The target was a 6-O-methylguanine DNA methyltransferase, DNA binding domain protein, from Coriobacteriia.

Target sequence: MGAFSDKAFDIVRRIPRGRVMSYGAVARAIGEPRKSRFVGYAMRNNPDPDIYPCHRVVFKDGAICDSYVFGGPEVQKRLLEQEGVPFLDDTHVDMAKCAWTPGEDTFGRPTDIDWEREIGD

Starting nanobody, numbered sequentially along its chain: EVQLVESGGGVVQPGRSLRLSCAASGFTISWYTMSWVRQAPGKGLEWIGDINPPGTIRYNPSLKSLVTISRDDSTNTLYLQMNSLRAEDTAIYYCAKEARFGEDVPDLWGKGTLVTVSS

A model of the two together, with the target as the first chain:
Amino acid sequence: MGAFSDKAFDIVRRIPRGRVMSYGAVARAIGEPRKSRFVGYAMRNNPDPDIYPCHRVVFKDGAICDSYVFGGPEVQKRLLEQEGVPFLDDTHVDMAKCAWTPGEDTFGRPTDIDWEREIGD
Amino acid sequence: EVQLVESGGGVVQPGRSLRLSCAASGFTISWYTMSWVRQAPGKGLEWIGDINPPGTIRYNPSLKSLVTISRDDSTNTLYLQMNSLRAEDTAIYYCAKEARFGEDVPDLWGKGTLVTVSS
Repeated sequence: MGAFSDKAFDIVRRIPRGRVMSYGAVARAIGEPRKSRFVGYAMRNNPDPDIYPCHRVVFKDGAICDSYVFGGPEVQKRLLEQEGVPFLDDTHVDMAKCAWTPGEDTFGRPTDIDWEREIGD
Repeated sequence: EVQLVESGGGVVQPGRSLRLSCAASGFTISWYTMSWVRQAPGKGLEWIGDINPPGTIRYNPSLKSLVTISRDDSTNTLYLQMNSLRAEDTAIYYCAKEARFGEDVPDLWGKGTLVTVSS
């Protein structure tokens, strides 16, 4: 894999079960906001879907990929449903309920507050 | 049913030319950005170029002198003309439909057509 694909997959493997990211969100997260196309190429060339859960990458409106590389849109949908991802219709996940932002896994408190627990409210 | 079908691949000698076709059904290709993408053995996907709805064409700079993209709206068909073929042009060639507005990511791919450049 090239350096761009490595960065994209570093983000994708962090997407929690039951959550999704858009291709554009992955591109922004790696500092390449204008390269969402190449995130799509990287996901299509995914070397191991058990390590890199590319089924959790969707379009910005929640659409699943018609040409999902590991068995088509029906397989992508089944994988997402098994993880509890809510769908708005047959082809769109509910992004409002399941979109994930890198950094949610590193914040337990508001960012403008000292993280020292013993300081108290 | 919405699909893309590439054709025109095969075995060609180095230095020769080849024209690939991509027939679209179930949608109008002039409403979307359509692209050609290839994958050589053991390599990643490489963008060749695209054509947008107004007809503006863009090319991968490393391939620009070797390829020409065109679109025939009356037959709903995308073309890739390749010239002066080299062994490194051996690849599976795909056409792809890019997704809805504001997204450059393909949502529909053809099955691909194999081009082998061999003496």

All structures and binding effects described here were computed, and would need experiments to confirm them.

The first mutant changed aspartate 104 to glutamate and aspartate 107 to leucine, both in the nanobody's CDR3. Asp104 had rested against target Arg37 and hydrogen-bonded to it through its own backbone. Asp107 had touched target Phe59 and made backbone hydrogen bonds with Asp66 and Ser67, despite sharing the negative charge of Asp66. The pair was expected to reduce affinity sharply. The complex could not be modelled reliably, so neither substitution could be singled out, and the starting sequence remained the working design.

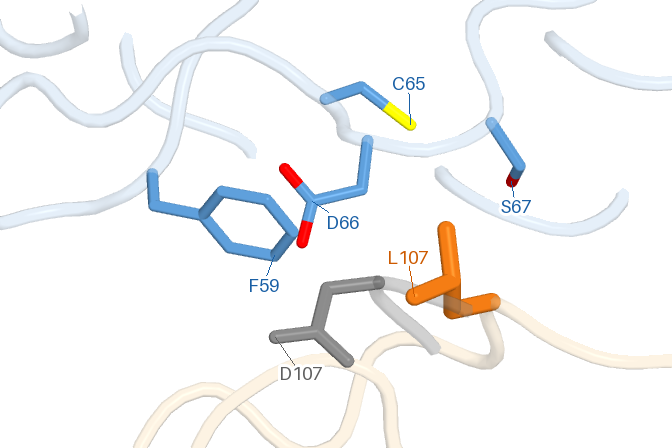
Aspartate 107 to leucine beside target Phe59, Asp66 and Ser67, with the old side chain in gray, the new one in orange and target residues in blue. Each close-up shows one of several predicted models, with close polar atoms joined by dashes; the text follows the consensus of the predictions, so the two can differ.

Arginine 100 to glutamine was paired with leucine 108 to serine, again in CDR3. Arg100 had formed a salt bridge with target Asp61, while Leu108 only grazed target Ser67. The mutant was predicted to be harmless but no improvement, and was not kept. Gln100 made no lasting contact, Ser108 hydrogen-bonded to target Asp66, and binder Glu103 traded its contact with target Phe59 for a bond to the Gly24 backbone. These gains and losses may have cancelled.

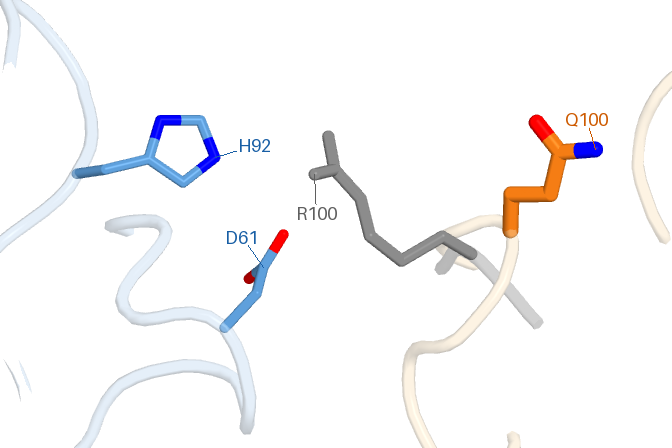
Arginine 100 to glutamine near target Asp61 and His92.

In CDR2, aspartate 50 to leucine replaced a salt-bridge partner of target Arg37. The substitution was predicted to be harmful, and it gave no dependable binding geometry. A neutral leucine probably left the arginine's charge less well balanced, in a spot where the binder's own positive Arg58 also lay close.

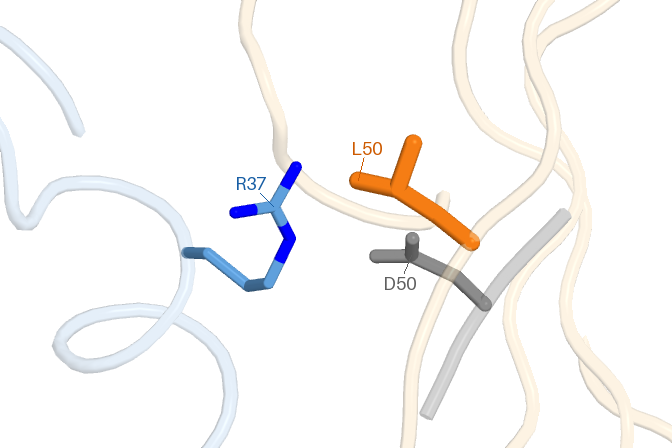
Aspartate 50 to leucine beside target Arg37.

Two CDR3 positions became acidic together, through glycine 102 to aspartate and valine 105 to aspartate. Gly102 had just reached target Lys60, and Val105 had nestled among target Tyr23, Ser36 and Phe59. Affinity was expected to fall far below that of the working design, and the nanobody's placement was uncertain. Burying a carboxylate between aromatic rings was a plausible cost, although lost flexibility at position 102 could also have contributed.

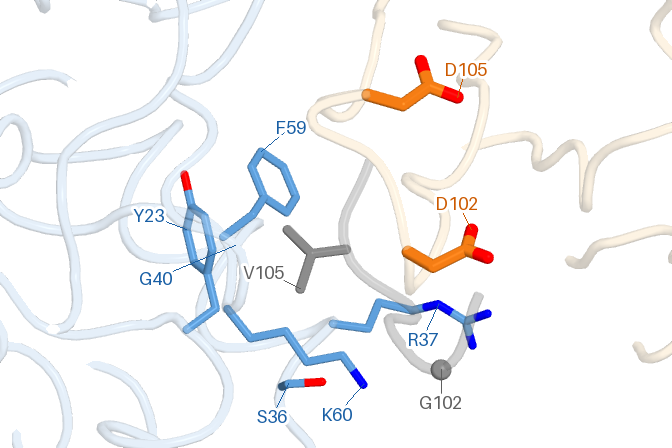
Valine 105 to aspartate and glycine 102 to aspartate, overlaid on the earlier design's pose near target Tyr23, Ser36, Phe59 and Lys60.

Another mutant combined aspartate 104 to asparagine with aspartate 107 to methionine. The first aspartate had lain against target Arg37, and the second against target Phe59 and the backbone of Asp66 and Ser67. This combination was predicted to be very harmful, with no trustworthy complex to inspect. Removing the negative charge near target Asp66 had thus brought no net benefit in either pairing, though both also altered position 104.

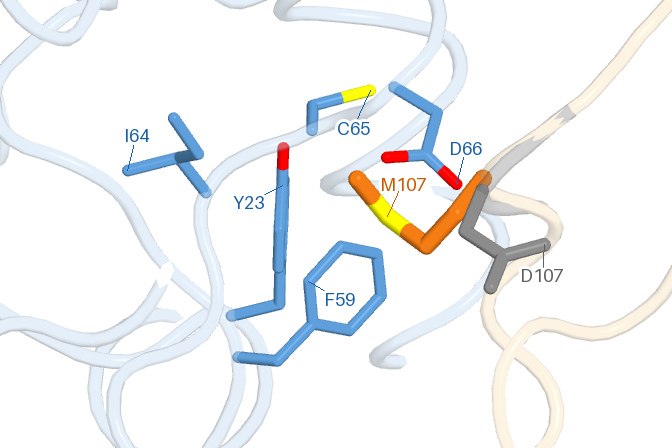
Aspartate 107 to methionine, superimposed on the earlier design's pose near target Tyr23, Phe59 and Asp66.

Alanine 99 to tyrosine enlarged a CDR3 residue whose only partner had been target Phe59. It was expected to enhance affinity greatly, and the mutant became the working design. Tyr99 kept the Phe59 contact, extended over target Asp61 and Ala63, and hydrogen-bonded to Asp61 and His92. The ring probably covered surface that a methyl group could not reach, while delivering its hydroxyl to polar partners. The close approach of like charges between binder Asp107 and target Asp66 also disappeared.

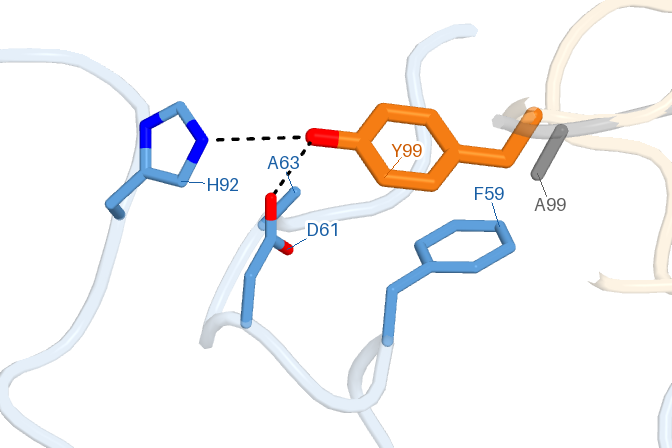
Alanine 99 to tyrosine among target Phe59, Asp61, Ala63 and His92.

On that background, glutamate 103 to glycine removed a CDR3 side chain that lay against target Lys60. A large reduction in affinity was predicted. No reliable arrangement of the two proteins emerged, but losing an acidic group beside a lysine and loosening the loop were both possible causes.

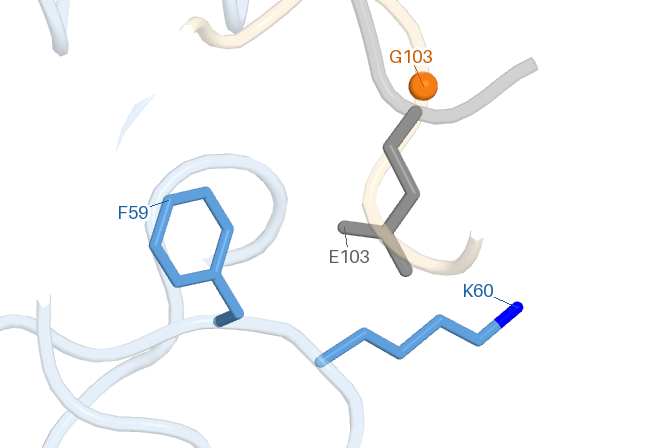
Glutamate 103 to glycine beside target Phe59 and Lys60.

Leucine 108 to alanine trimmed a CDR3 residue that only brushed target Asp66 and Ser67. Relative to the working design, it was predicted to be harmful. Ala108 kept the same faint contacts, but the framework's interactions shifted: binder Gln39 lost its hydrogen bond to target Asn45, which now touched binder Leu45, and binder Trp109 no longer pressed against target Ser67. The leucine may have helped indirectly by positioning its neighbours.

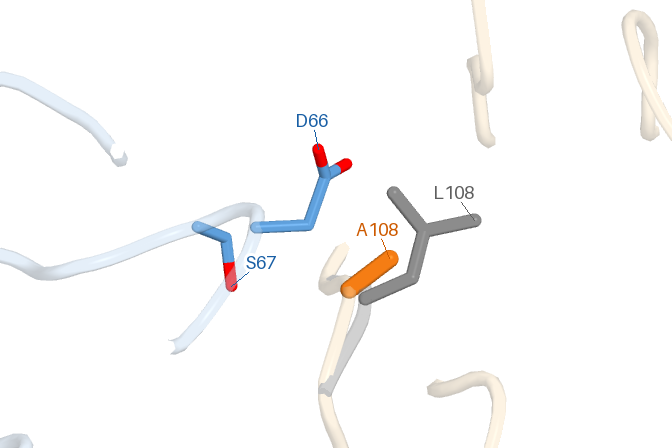
Leucine 108 to alanine near target Asp66 and Ser67.

Phenylalanine 101 to glycine took away a CDR3 ring that had no persistent contact with the target. The substitution was predicted to be helpful and joined Tyr99 in the working design. Gly101 merely skimmed target Lys60, too little to explain the gain. Glycine may have let the loop settle more closely, since binder Glu103 now also reached target Gly24, Ser36 and Phe59.

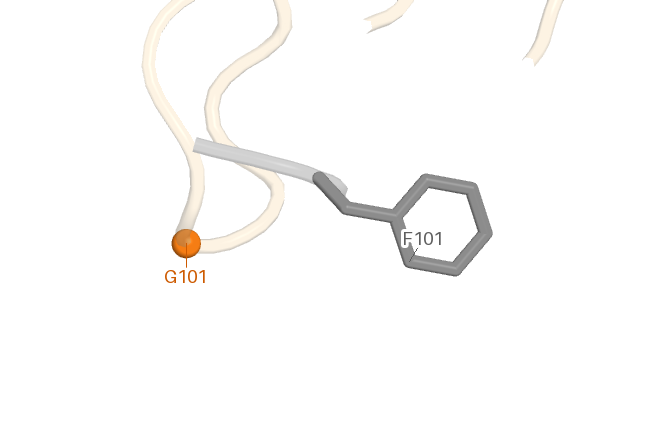
Phenylalanine 101 to glycine, with the old binder overlaid on the new pose and no target residue near enough to draw.

Glutamate 103 to isoleucine was then tried with leucine 108 to histidine. Glu103 had hydrogen-bonded to the backbone of target Gly24 and Lys60, touched Phe59, and bonded to Ser36 through its own backbone. Leu108 had remained at the fringe of target Asp66 and Ser67. Together the substitutions were expected to reduce affinity severely, and the binding mode was unresolved. Isoleucine's inability to form side-chain hydrogen bonds was a likely factor, but the histidine's share was unknown.

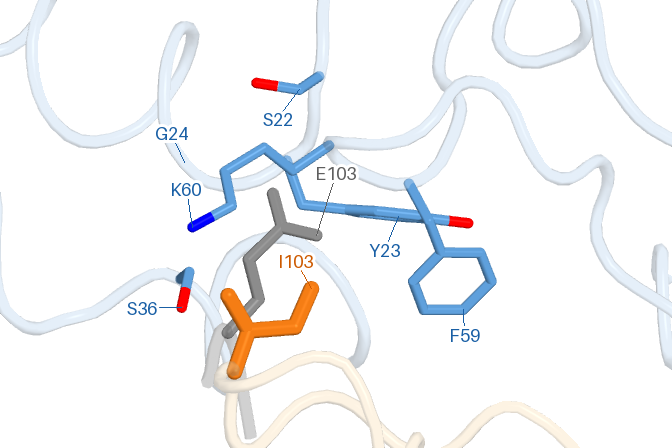
Glutamate 103 to isoleucine among target Tyr23, Gly24, Ser36, Phe59 and Lys60.

Tryptophan 31 to serine in CDR1 came with arginine 100 to proline in CDR3. Neither old residue held a stable target contact, as Arg100 had by now lost its salt bridge. The mutant was expected to enhance affinity, and both substitutions entered the working design. The new residues also stayed clear of the target, but binder Glu103 gained a backbone-to-backbone hydrogen bond with target Arg37, and binder Val105 reached target Gly40. Proline might have stiffened the loop in a suitable shape, although its effect could not be separated from the serine's.

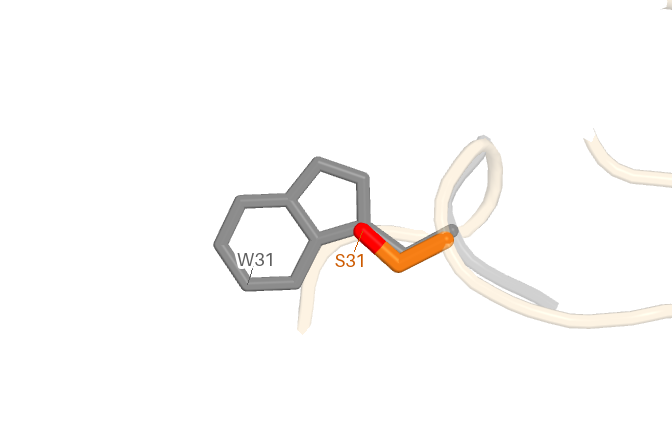
Tryptophan 31 to serine, with no target residue close enough to be shown.

Glutamate 103 to aspartate kept the charge and shortened the side chain by one carbon. The glutamate had been hydrogen-bonded to the backbone of target Tyr23, Gly24 and Lys60, with its own backbone bonded to Ser36 and Arg37. The shortening was predicted to be harmful. Asp103 made only glancing contacts, and binder Val105 lost touch with target Gly40. Charge alone appeared insufficient, presumably because the carboxylate needed glutamate's length to reach the target backbone.

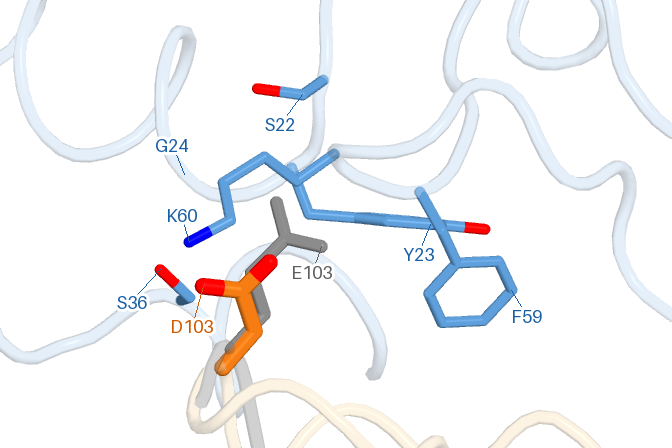
Glutamate 103 to aspartate near target Tyr23, Gly24, Ser36 and Lys60.

Valine 105 to tryptophan placed a large ring where the CDR3 valine had been surrounded by target Tyr23, Ser36, Arg37, Gly40 and Phe59. Predicted affinity dropped steeply, and no credible complex was obtained. The site probably fitted valine closely and had no room for an indole, however hydrophobic.

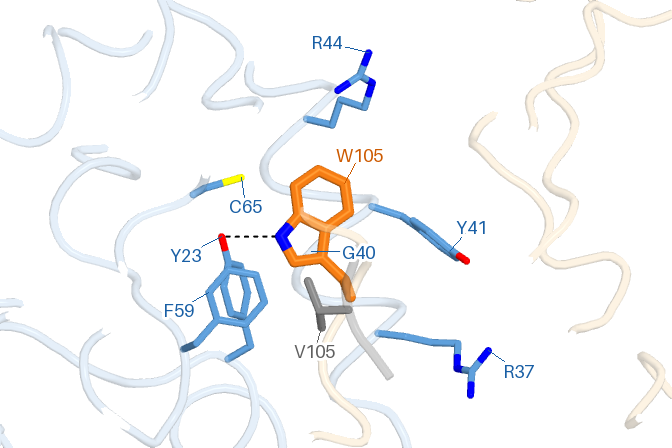
Valine 105 to tryptophan among target Tyr23, Arg37, Gly40, Tyr41 and Phe59.

Glycine 101 to isoleucine and glutamate 103 to isoleucine were made together. Gly101 had scarcely met target Lys60, whereas Glu103 had held its hydrogen-bond network with target Tyr23, Gly24, Ser36, Arg37 and Lys60. The mutant was predicted to be strongly harmful. Ile101 leaned on target Asp61, Ile103 retained only its backbone bond to Ser36, and binder Val105 slipped from target Gly40. The lost network seemed the likeliest cause, though a branched residue at 101 could also have constrained the loop.

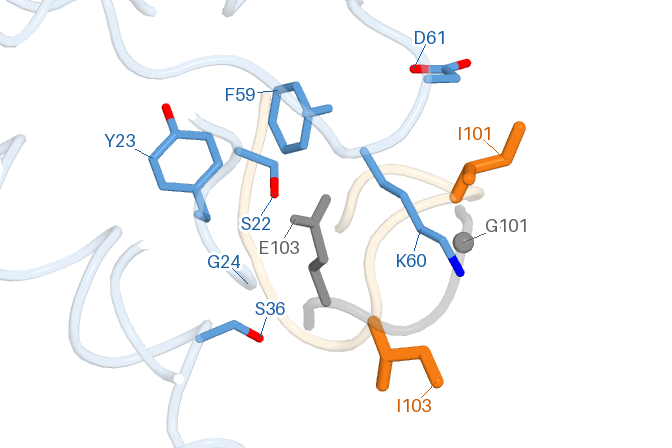
Glutamate 103 to isoleucine and glycine 101 to isoleucine near target Gly24, Ser36, Lys60 and Asp61.

Glutamate 98 to alanine altered a CDR3 residue that formed a salt bridge with target Arg37 in the working design. It was expected to reduce affinity. Ala98 had no stable partner, and binder Glu103 lost its bonds to the backbone of target Tyr23 and Gly24 while settling against Ser36. Glu98 may therefore have both balanced the arginine and helped align the loop.

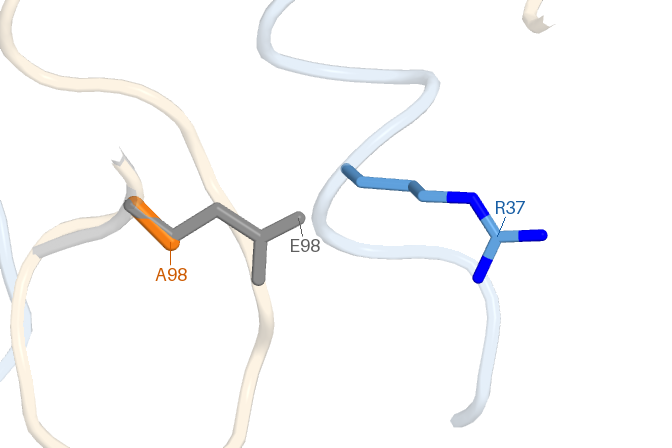
Glutamate 98 to alanine beside target Arg37.

Tyrosine 99 to tryptophan exchanged one aromatic residue for another. The tyrosine had covered target Phe59, Asp61 and Ala63 and hydrogen-bonded to Asp61 and His92. The exchange was predicted to be harmful. Trp99 lay against target Phe59, Lys60 and Asp61 without either hydrogen bond, and binder Glu103 lost some of its hold on target Tyr23, Gly24 and Arg37. This suggested that tyrosine's shape and hydroxyl mattered more than bulk alone.

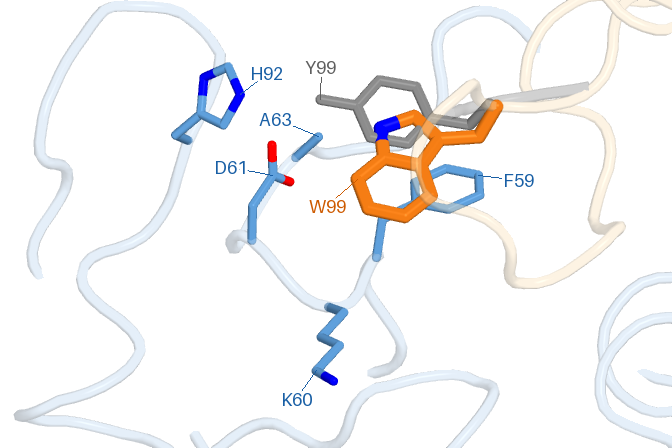
Tyrosine 99 to tryptophan among target Phe59, Lys60, Asp61, Ala63 and His92.

Aspartate 104 to glutamine neutralized a CDR3 residue resting against target Arg37. Affinity was expected to stay about the same, and the working design kept its aspartate. Gln104 still touched Arg37 and added a hydrogen bond to it, but that arginine lost its salt bridge with binder Glu98 and its backbone bond with binder Glu103. The trade appeared roughly even. This tolerance hinted, without proving it, that position 107 had mattered more in the earlier mutants that changed both aspartates.

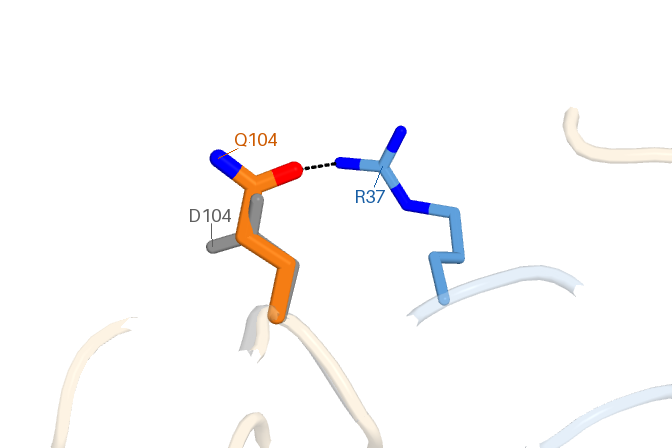
Aspartate 104 to glutamine beside target Arg37.

Tyrosine 99 to leucine was combined with glutamate 103 to methionine. Tyr99 had hydrogen-bonded to target Asp61 and His92, and Glu103 to the target backbone at Tyr23, Gly24 and Lys60, with both touching Phe59. The pair was predicted to be highly harmful, and the nanobody could not be placed with confidence. Neither nonpolar side chain could supply those hydrogen bonds, which probably accounted for the loss, though the individual costs were unresolved.

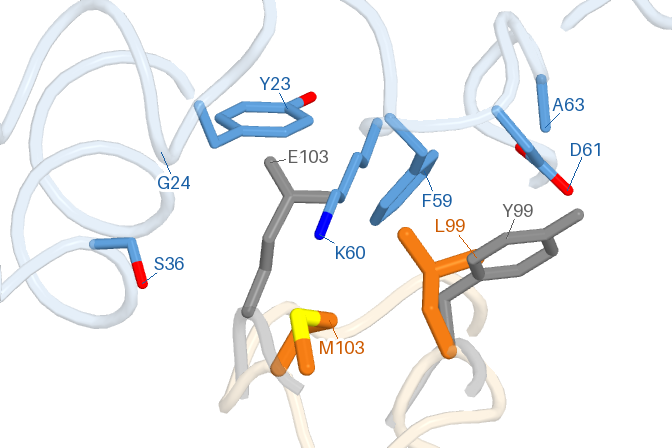
Glutamate 103 to methionine and tyrosine 99 to leucine, overlaid on the earlier design's pose near target Tyr23, Gly24, Phe59, Lys60 and Asp61.

The best design of the series carried tryptophan 31 to serine, alanine 99 to tyrosine, arginine 100 to proline and phenylalanine 101 to glycine. Its interface was modelled with confidence, and its predicted affinity was far above that of the starting nanobody.

Final sequence: EVQLVESGGGVVQPGRSLRLSCAASGFTISSYTMSWVRQAPGKGLEWIGDINPPGTIRYNPSLKSLVTISRDDSTNTLYLQMNSLRAEDTAIYYCAKEYPGGEDVPDLWGKGTLVTVSS

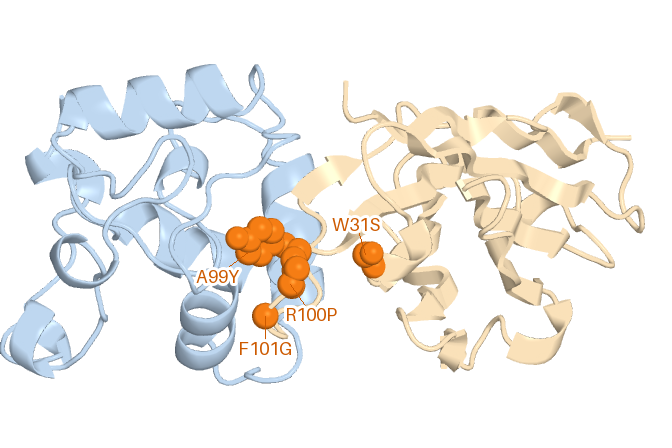
The whole final complex, with the target in pale blue, the binder in pale orange and the side chains that differ from the start as orange spheres.

Overall, the predictions favored a CDR3 fitted closely around target Phe59. They preferred tyrosine at binder position 99, with hydrogen bonds to target Asp61 and His92, and glutamate at 103, long enough to reach the target backbone at Tyr23, Gly24 and Lys60. A compact hydrophobic valine suited position 105, and acidic residues at 50 and 98 paired with target Arg37. Binder Asp107 lay along the backbone of target Asp66 and Ser67, but was never varied alone. The nanobody's framework residues Val37, Leu45, Trp47 and Trp109, together with Pro106, enclosed target Tyr41, and binder Gln39 bonded to target Asn45, though none of these was tested.

Away from the main contacts, the predictions favored glycine at 101, serine at 31 together with proline at 100, and leucine over alanine at 108, while position 104 tolerated glutamine. They argued against a shorter or nonpolar residue at 103, tryptophan at 99 or 105, removal of either acid paired with target Arg37, and probably a charge at 105.